The target is the uncharacterized protein MJ0859 from Methanocaldococcus jannaschii.

Target sequence: MNIMRIPRLYVENAEKHEGRKVVIENGGKVIKFLDKDEEYEGDGKVLYQVIYDDFDNYVLMGTVTKDMIIEYEVGGVRQITYIKKGTKLLEIPAEGYKVYPIVDFGCRILGGHRIAALQSRKGDIRFVNTPVNGIVLFLKEVPAKRENYVFYILPEEEIKFEEE

Starting minibinder sequence: MSEEERRIRRKMYRKMDELMDVIEEHPKDIEKIRKAIEELKAEGFDAVIVKRVLGFAEEYLKELEEKERKQ

Predicted starting complex, target first:
């Protein structure tokens, strides 16, 4: 059984501080994580935890508006993704009578692969594909009369820091 | 990600795609879809994405079987 924890999102110059912090160096490499009350004295940049579900507050017309770190945890394995301010994300809509997301946040995806199934009222199935390699950063459910989701994809060429 | 991990991941995606190809190309063929589901299960992948794909496919098959029973 895989336990999917809600990702932790950290951004620069956060309006609210939810508790934890992360310190990064140039290029987004994590130096350390700090608890709410820990202080940092050094040359690193401090990012502050915000609510992950507010992810799209930090995206304007596909462009990330603040430096951010997202900490994903899938099956006990931690994945840290850095997204630099100004990074252009790919937003892929999926809308239909019924929508089945096939991938989840934190997933690495390959260009041409299916990321959602769309079912018509008649029961017919069509698929939505990603055109690029990348990471699903966030999956937003959009209020609408039909089921409506938006996948926020970090294209592989925009990945600045990755532990492999 | 190691080279071995990349190889396993590519195989995993290929096997999921085979199942989804069957559903897309033969959307009413209960036997083909059931076989494709069992083929993916037989691989024994321990990944969340595989569980989601199987969950979708099994629900789709169940609905298809229910429609045929009502005829």
């Amino acid at each position: 059984m895989n336990i999917m924890r809600i990702p932790r999102l950290y951004v620069e110059n956060a309006e609210k501080h939810e508790g934890r912090k992360v310190v990064i160096e140039n290029g987004g490499k994590v130096i350390k994580f700090l608890d709410k009350d820990e202080e940092y004295e050094g040359d690193g940049k401090v990012l502050y935890q915000v609510i992950y579900d507010d992810f799209d507050n930090y995206v304007l017309m596909g462009t990330v508006t603040k430096d951010m770190i997202i900490e994903y945890e899938v099956g006990g394995v931690r994945q840290i993704t850095y997204i630099k301010k100004g990074t252009k994300l790919l937003e892929i809509p999926a809308e239909g009578y019924k929508v089945y997301p096939i991938v989840d946040f934190g997933c690495r995806i390959l260009g041409g692969h299916r990321i959602a199934a769309l079912q018509s009222r008649k029961g017919d199935i069509r698929f939505v594909n990603t055109p690029v390699n990348g990471i699903v950063l966030f999956l937003k459910e959009v209020p609408a009369k039909r089921e409506n989701y938006v996948f926020y994809i970090l294209p592989e060429e925009e990945i600045k820091f990755e532990e492999e | 990600m190691s080279e071995e991990e990349r190889r396993i991941r590519r195989k995993m995606y290929r096997k999921m795609d085979e199942l989804m190809d069957v559903i897309e190309e033969h959307p009413k063929d209960i036997e083909k879809i059931r076989k494709a589901i069992e083929e993916l299960k037989a691989e024994g992948f321990d990944a969340v994405i595989v569980k989601r794909v199987l969950g979708f496919a099994e629900e789709y098959l169940k609905e298809l079987e229910e429609k045929e029973r009502k005829q």

Every structure and binding outcome here comes from prediction, and nothing was measured.

## Mutant 1: F56Y

F56Y, in helix 3 of the binder, left predicted binding unchanged and as poor as before. Neither the starting design nor the mutant could be placed reliably on the target, so there were no contacts to compare. Adding a hydroxyl to the aromatic ring brought no benefit, and the starting design remained the running best.

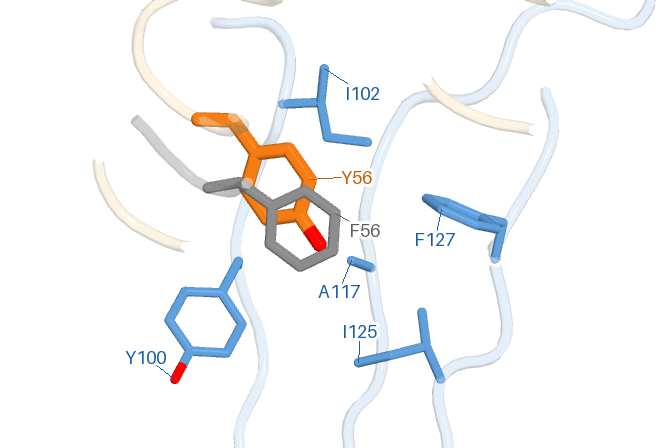
F56Y, with the old side chain in gray, the new one in orange, and target residues Y100, I102, A117, I125 and F127 in blue. In every panel, a dashed line is a polar contact in that particular model; a bond that most other predictions lack is treated as absent in the text.

## Mutant 2: E59Q

With E59Q, also in helix 3, predicted binding was slightly improved. The binder now took up a defined position, with Q59 resting against the target's Y100. Glutamine has the reach of glutamate without its negative charge, which may make it an easier neighbor for an aromatic ring. This mutant became the running best.

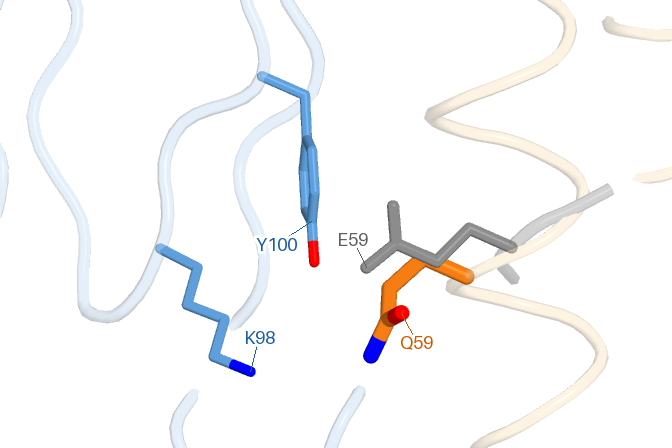
E59Q beside target residues K98 and Y100.

## Mutant 3: E24M

The helix 1 mutant E24M was inferior by the score. In the running best, E24 formed a salt bridge with the target's R114 and lay against its F127. Methionine could in principle cover the ring but cannot pair with arginine, and that loss may be why the binder's placement became uncertain. E24 stayed.

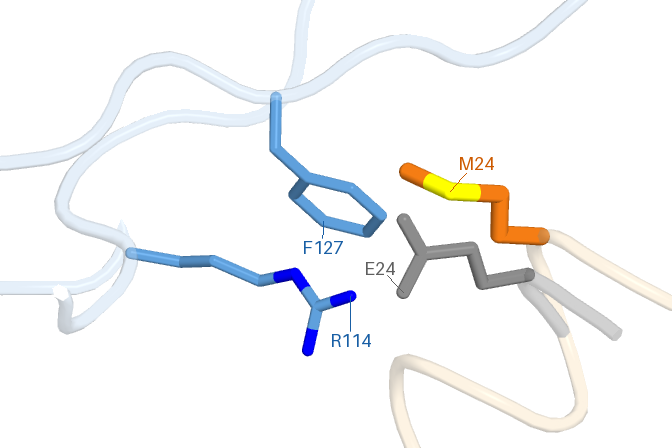
E24M with the target's R114 and F127.

## Mutant 4: D21E

D21E, about a turn earlier in helix 1, reduced predicted binding. D21 also made a salt bridge with the target's R114, whereas the mutant had no dependable binding mode. Glutamate keeps the charge and adds one methylene, so the position of the carboxylate probably mattered here. The mutation was dropped.

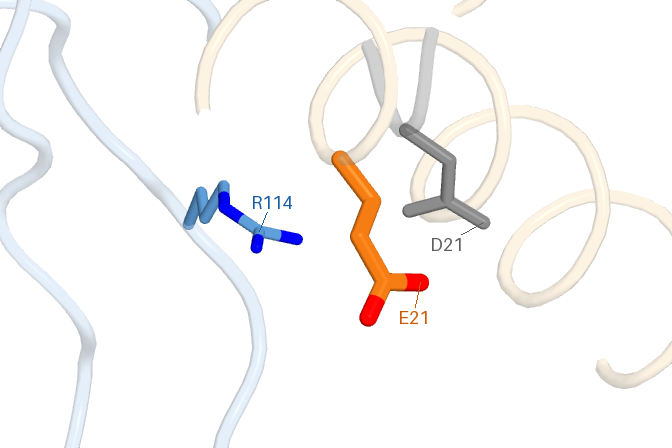
D21E next to the target's R114.

## Mutant 5: D46W

Predicted binding was about unchanged by D46W, in the binder loop before helix 3. D46 had made no lasting contact with the target, and with tryptophan there the complex could not be modelled with confidence. Nothing suggested that the large ring had found a useful surface, and the running best kept its aspartate.

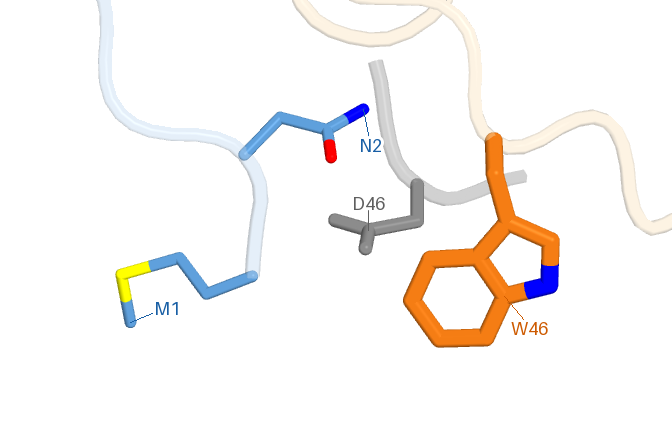
D46W with target residues M1 and N2.

## Mutant 6: D17G/Q59E

D17G/Q59E, with mutations in helices 1 and 3, was inferior by the score and was discarded. D17 had formed a salt bridge with the target's R114, and Q59 had leaned on its Y100. The mutant no longer docked convincingly. Glycine removes the charge and tends to loosen a helix, while Q59E undoes the earlier slight gain. Both could have contributed, and D17G was not tested alone.

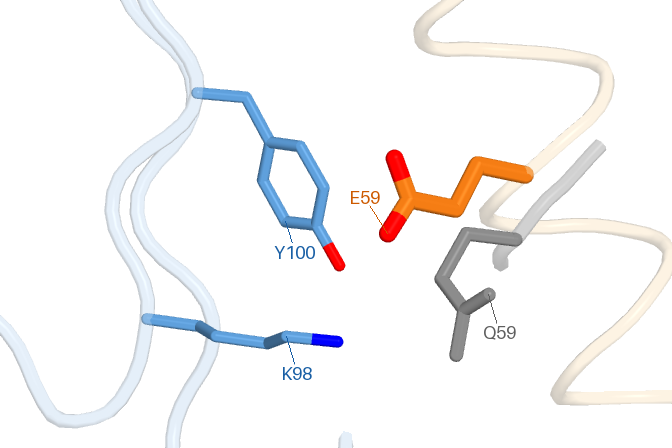
The Q59E mutation with target residues K98 and Y100.

## Mutant 7: F56V

F56V in helix 3 reduced predicted binding. In the running best, the phenylalanine ring sat among the target's Y100, I102, A117, I125 and F127, a largely nonpolar patch formed mostly by strands. With valine, the binder lost its defined position. Valine is hydrophobic too, but it is probably too short to span this patch, and it is less suited to a helix. F56 was retained.

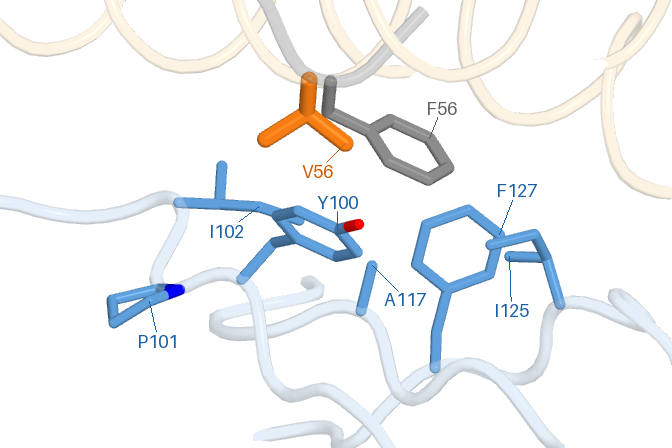
F56V among target residues Y100, P101, I102, A117, I125 and F127.

## Mutant 8: A47L

The loop mutant A47L was about level with the running best by the score. Neither alanine nor leucine touched the target consistently, so the added hydrophobic bulk apparently had nothing to bury itself against. A47L was not carried forward.

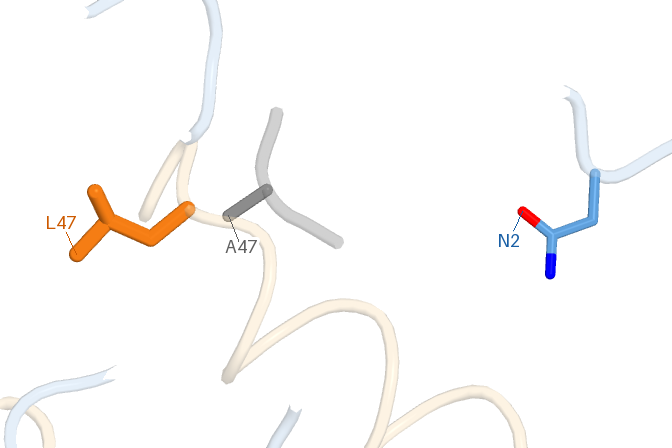
A47L with the target's N2.

## Mutant 9: P27S

P27S, in the loop after helix 1, was slightly superior by the score. Neither residue engaged the target in a lasting way, so the contacts do not explain the gain. Replacing a rigid proline may have let the loop relax, though that is speculation. P27S joined E59Q in the running best.

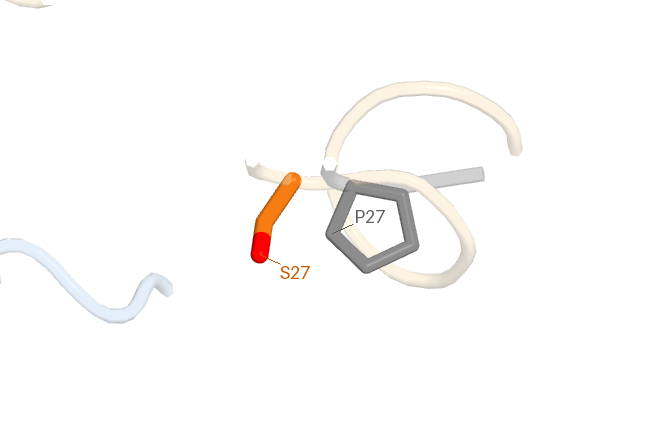
P27S, with no target residue near enough to be drawn.

## Mutant 10: M20L/R52L

M20L/R52L put leucines into helices 1 and 3, and predicted binding was greatly improved. L20 met the same target residues as M20 had: I102, R114 and F127. R52 had lain against the target's I102 and D104, with a salt bridge to D104 and a hydrogen bond to the backbone of P101. L52 gave up those polar bonds, kept the packing and also reached the target's V103.

Leucine favors helices and is less flexible than methionine or arginine, so the pair may have made a snugger nonpolar surface around the target's I102. Neither mutation was tested alone, so the credit cannot be divided. Both entered the running best.

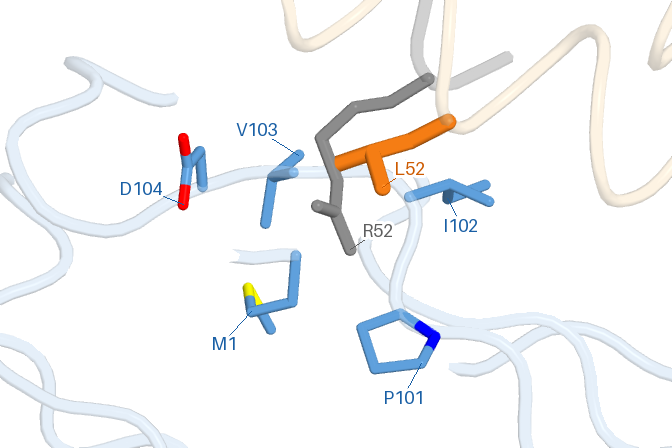
The R52L mutation with target residues M1, P101, I102, V103 and D104.

## Mutant 11: Y13D/Y60H

Y13D/Y60H, in helices 1 and 3, left predicted binding essentially unchanged. Y13 had rested on the target's H113, whereas the smaller D13 only grazed H113 and L110. H60 kept the contact that Y60 had made with the target's I125. Elsewhere, the binder's K28 gained a salt bridge with the target's D124. Gains and losses may have cancelled out, and both tyrosines stayed.

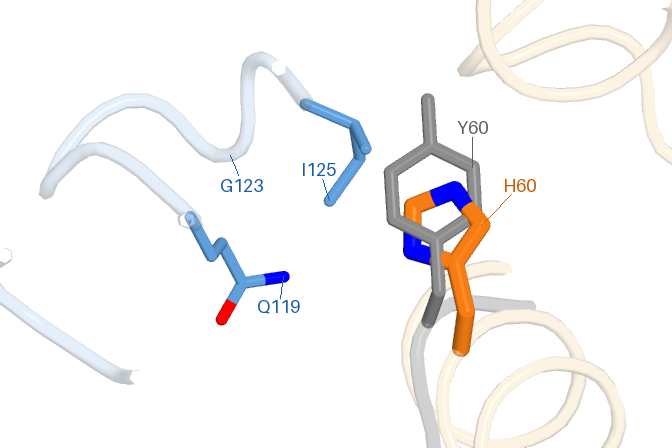
The Y60H mutation with target residues Q119, G123 and I125.

## Mutant 12: I49Q

I49Q, near the start of helix 3, was superior by the score. Both side chains lay against the target's V103, so the contacts offer no clear cause. Glutamine may suit a partly exposed position, where its methylenes can touch valine while its amide stays in water. The mutant became the running best.

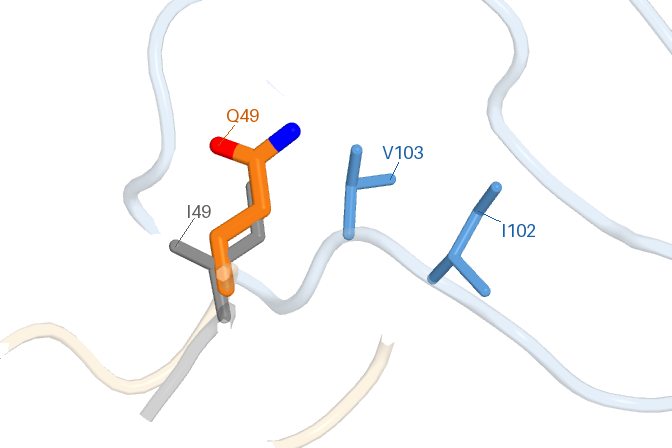
I49Q beside the target's I102 and V103.

## Mutant 13: A47S

A47S made no appreciable difference to predicted binding. Like alanine, serine formed no persistent contact with the target from this loop. Together with A47L, this suggested a position fairly indifferent to added bulk or polarity. The running best kept A47.

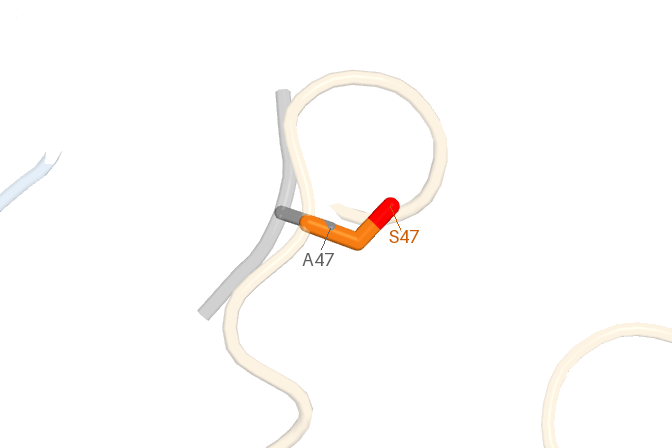
A47S, with no target residue within drawing distance.

## Mutant 14: K67Q

Near the end of helix 3, K67Q left predicted binding about the same. K67 had only brushed the target's K122, and Q67 had no regular partner. The binder's Q49 gained contact with the target's C107 and a hydrogen bond to the backbone of its R108, while Q59 came away from the target's Y100. Removing a positive charge near another lysine might have helped, but the two were perhaps too loosely associated to matter. K67Q was set aside.

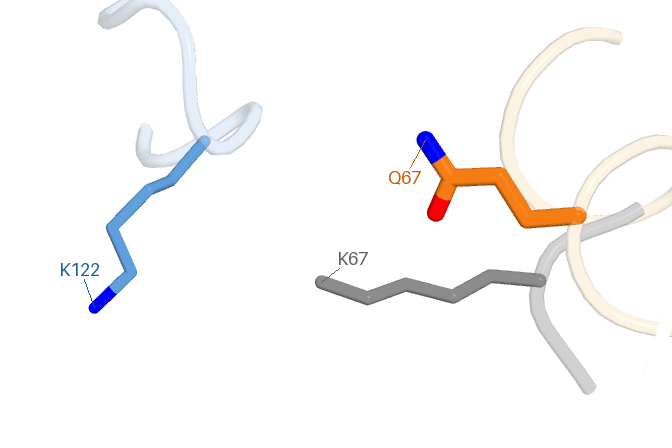
K67Q with the target's K122.

## Mutant 15: L52I

By the score, the helix 3 mutant L52I was roughly equal to the running best. I52 still met the target's I102 and D104 but no longer its V103. The binder's K28 gained a hydrogen bond to the target's K122 backbone and a salt bridge with its D124, and the binder's V48 reached the target's G75. Meanwhile, binder residues Y13 and E63 lost hydrogen bonds to the target's R108 backbone and Q119, respectively, and Q59 left the target's Y100. These shifts seem to have balanced, and L52 stayed.

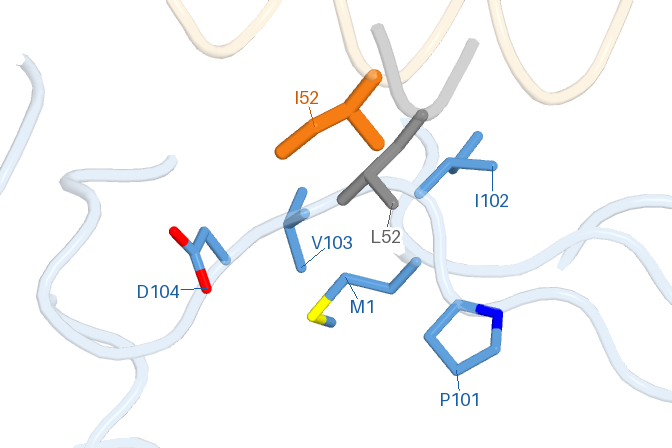
L52I with target residues M1, P101, I102, V103 and D104.

## The final design

The overall best was mutant 12, carrying M20L/P27S/I49Q/R52L/E59Q. It was far superior to the starting design by the score, and its interface was predicted with confidence.

Final sequence: MSEEERRIRRKMYRKMDELLDVIEEHSKDIEKIRKAIEELKAEGFDAVQVKLVLGFAEQYLKELEEKERKQ

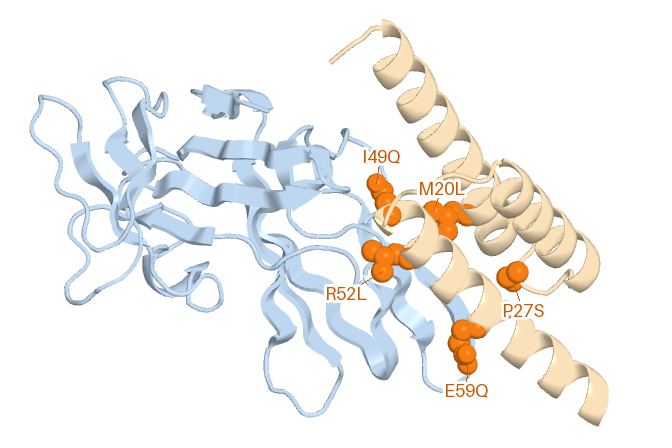
The final complex, with the target in pale blue, the binder in pale orange, and side chains that differ from the start as orange spheres.

## What this target wants

The predictions favor a nonpolar center built from binder helices 1 and 3. A large ring at position 56 covers the target's Y100, A117, I125 and F127, while the binder's L20, L52 and V53 surround its I102. The leucines at 20 and 52 together brought the largest gain, and isoleucine was tolerated at 52.

Beside that center, they favor acidic side chains facing the target's R114, supplied by D17, D21 and E24. Neutral glutamine is preferred over isoleucine at binder position 49, against the target's V103, and slightly over glutamate at 59, against its Y100. The binder's Y13, V48, Y60 and E63 complete the modelled interface, although the two tyrosines could be replaced together at little cost.

The predictions argue against shrinking F56 to valine, replacing E24 with methionine, lengthening D21 to glutamate, or combining glycine at 17 with glutamate at 59. Extra hydrophobic bulk at loop positions 46 and 47 offered no predicted benefit.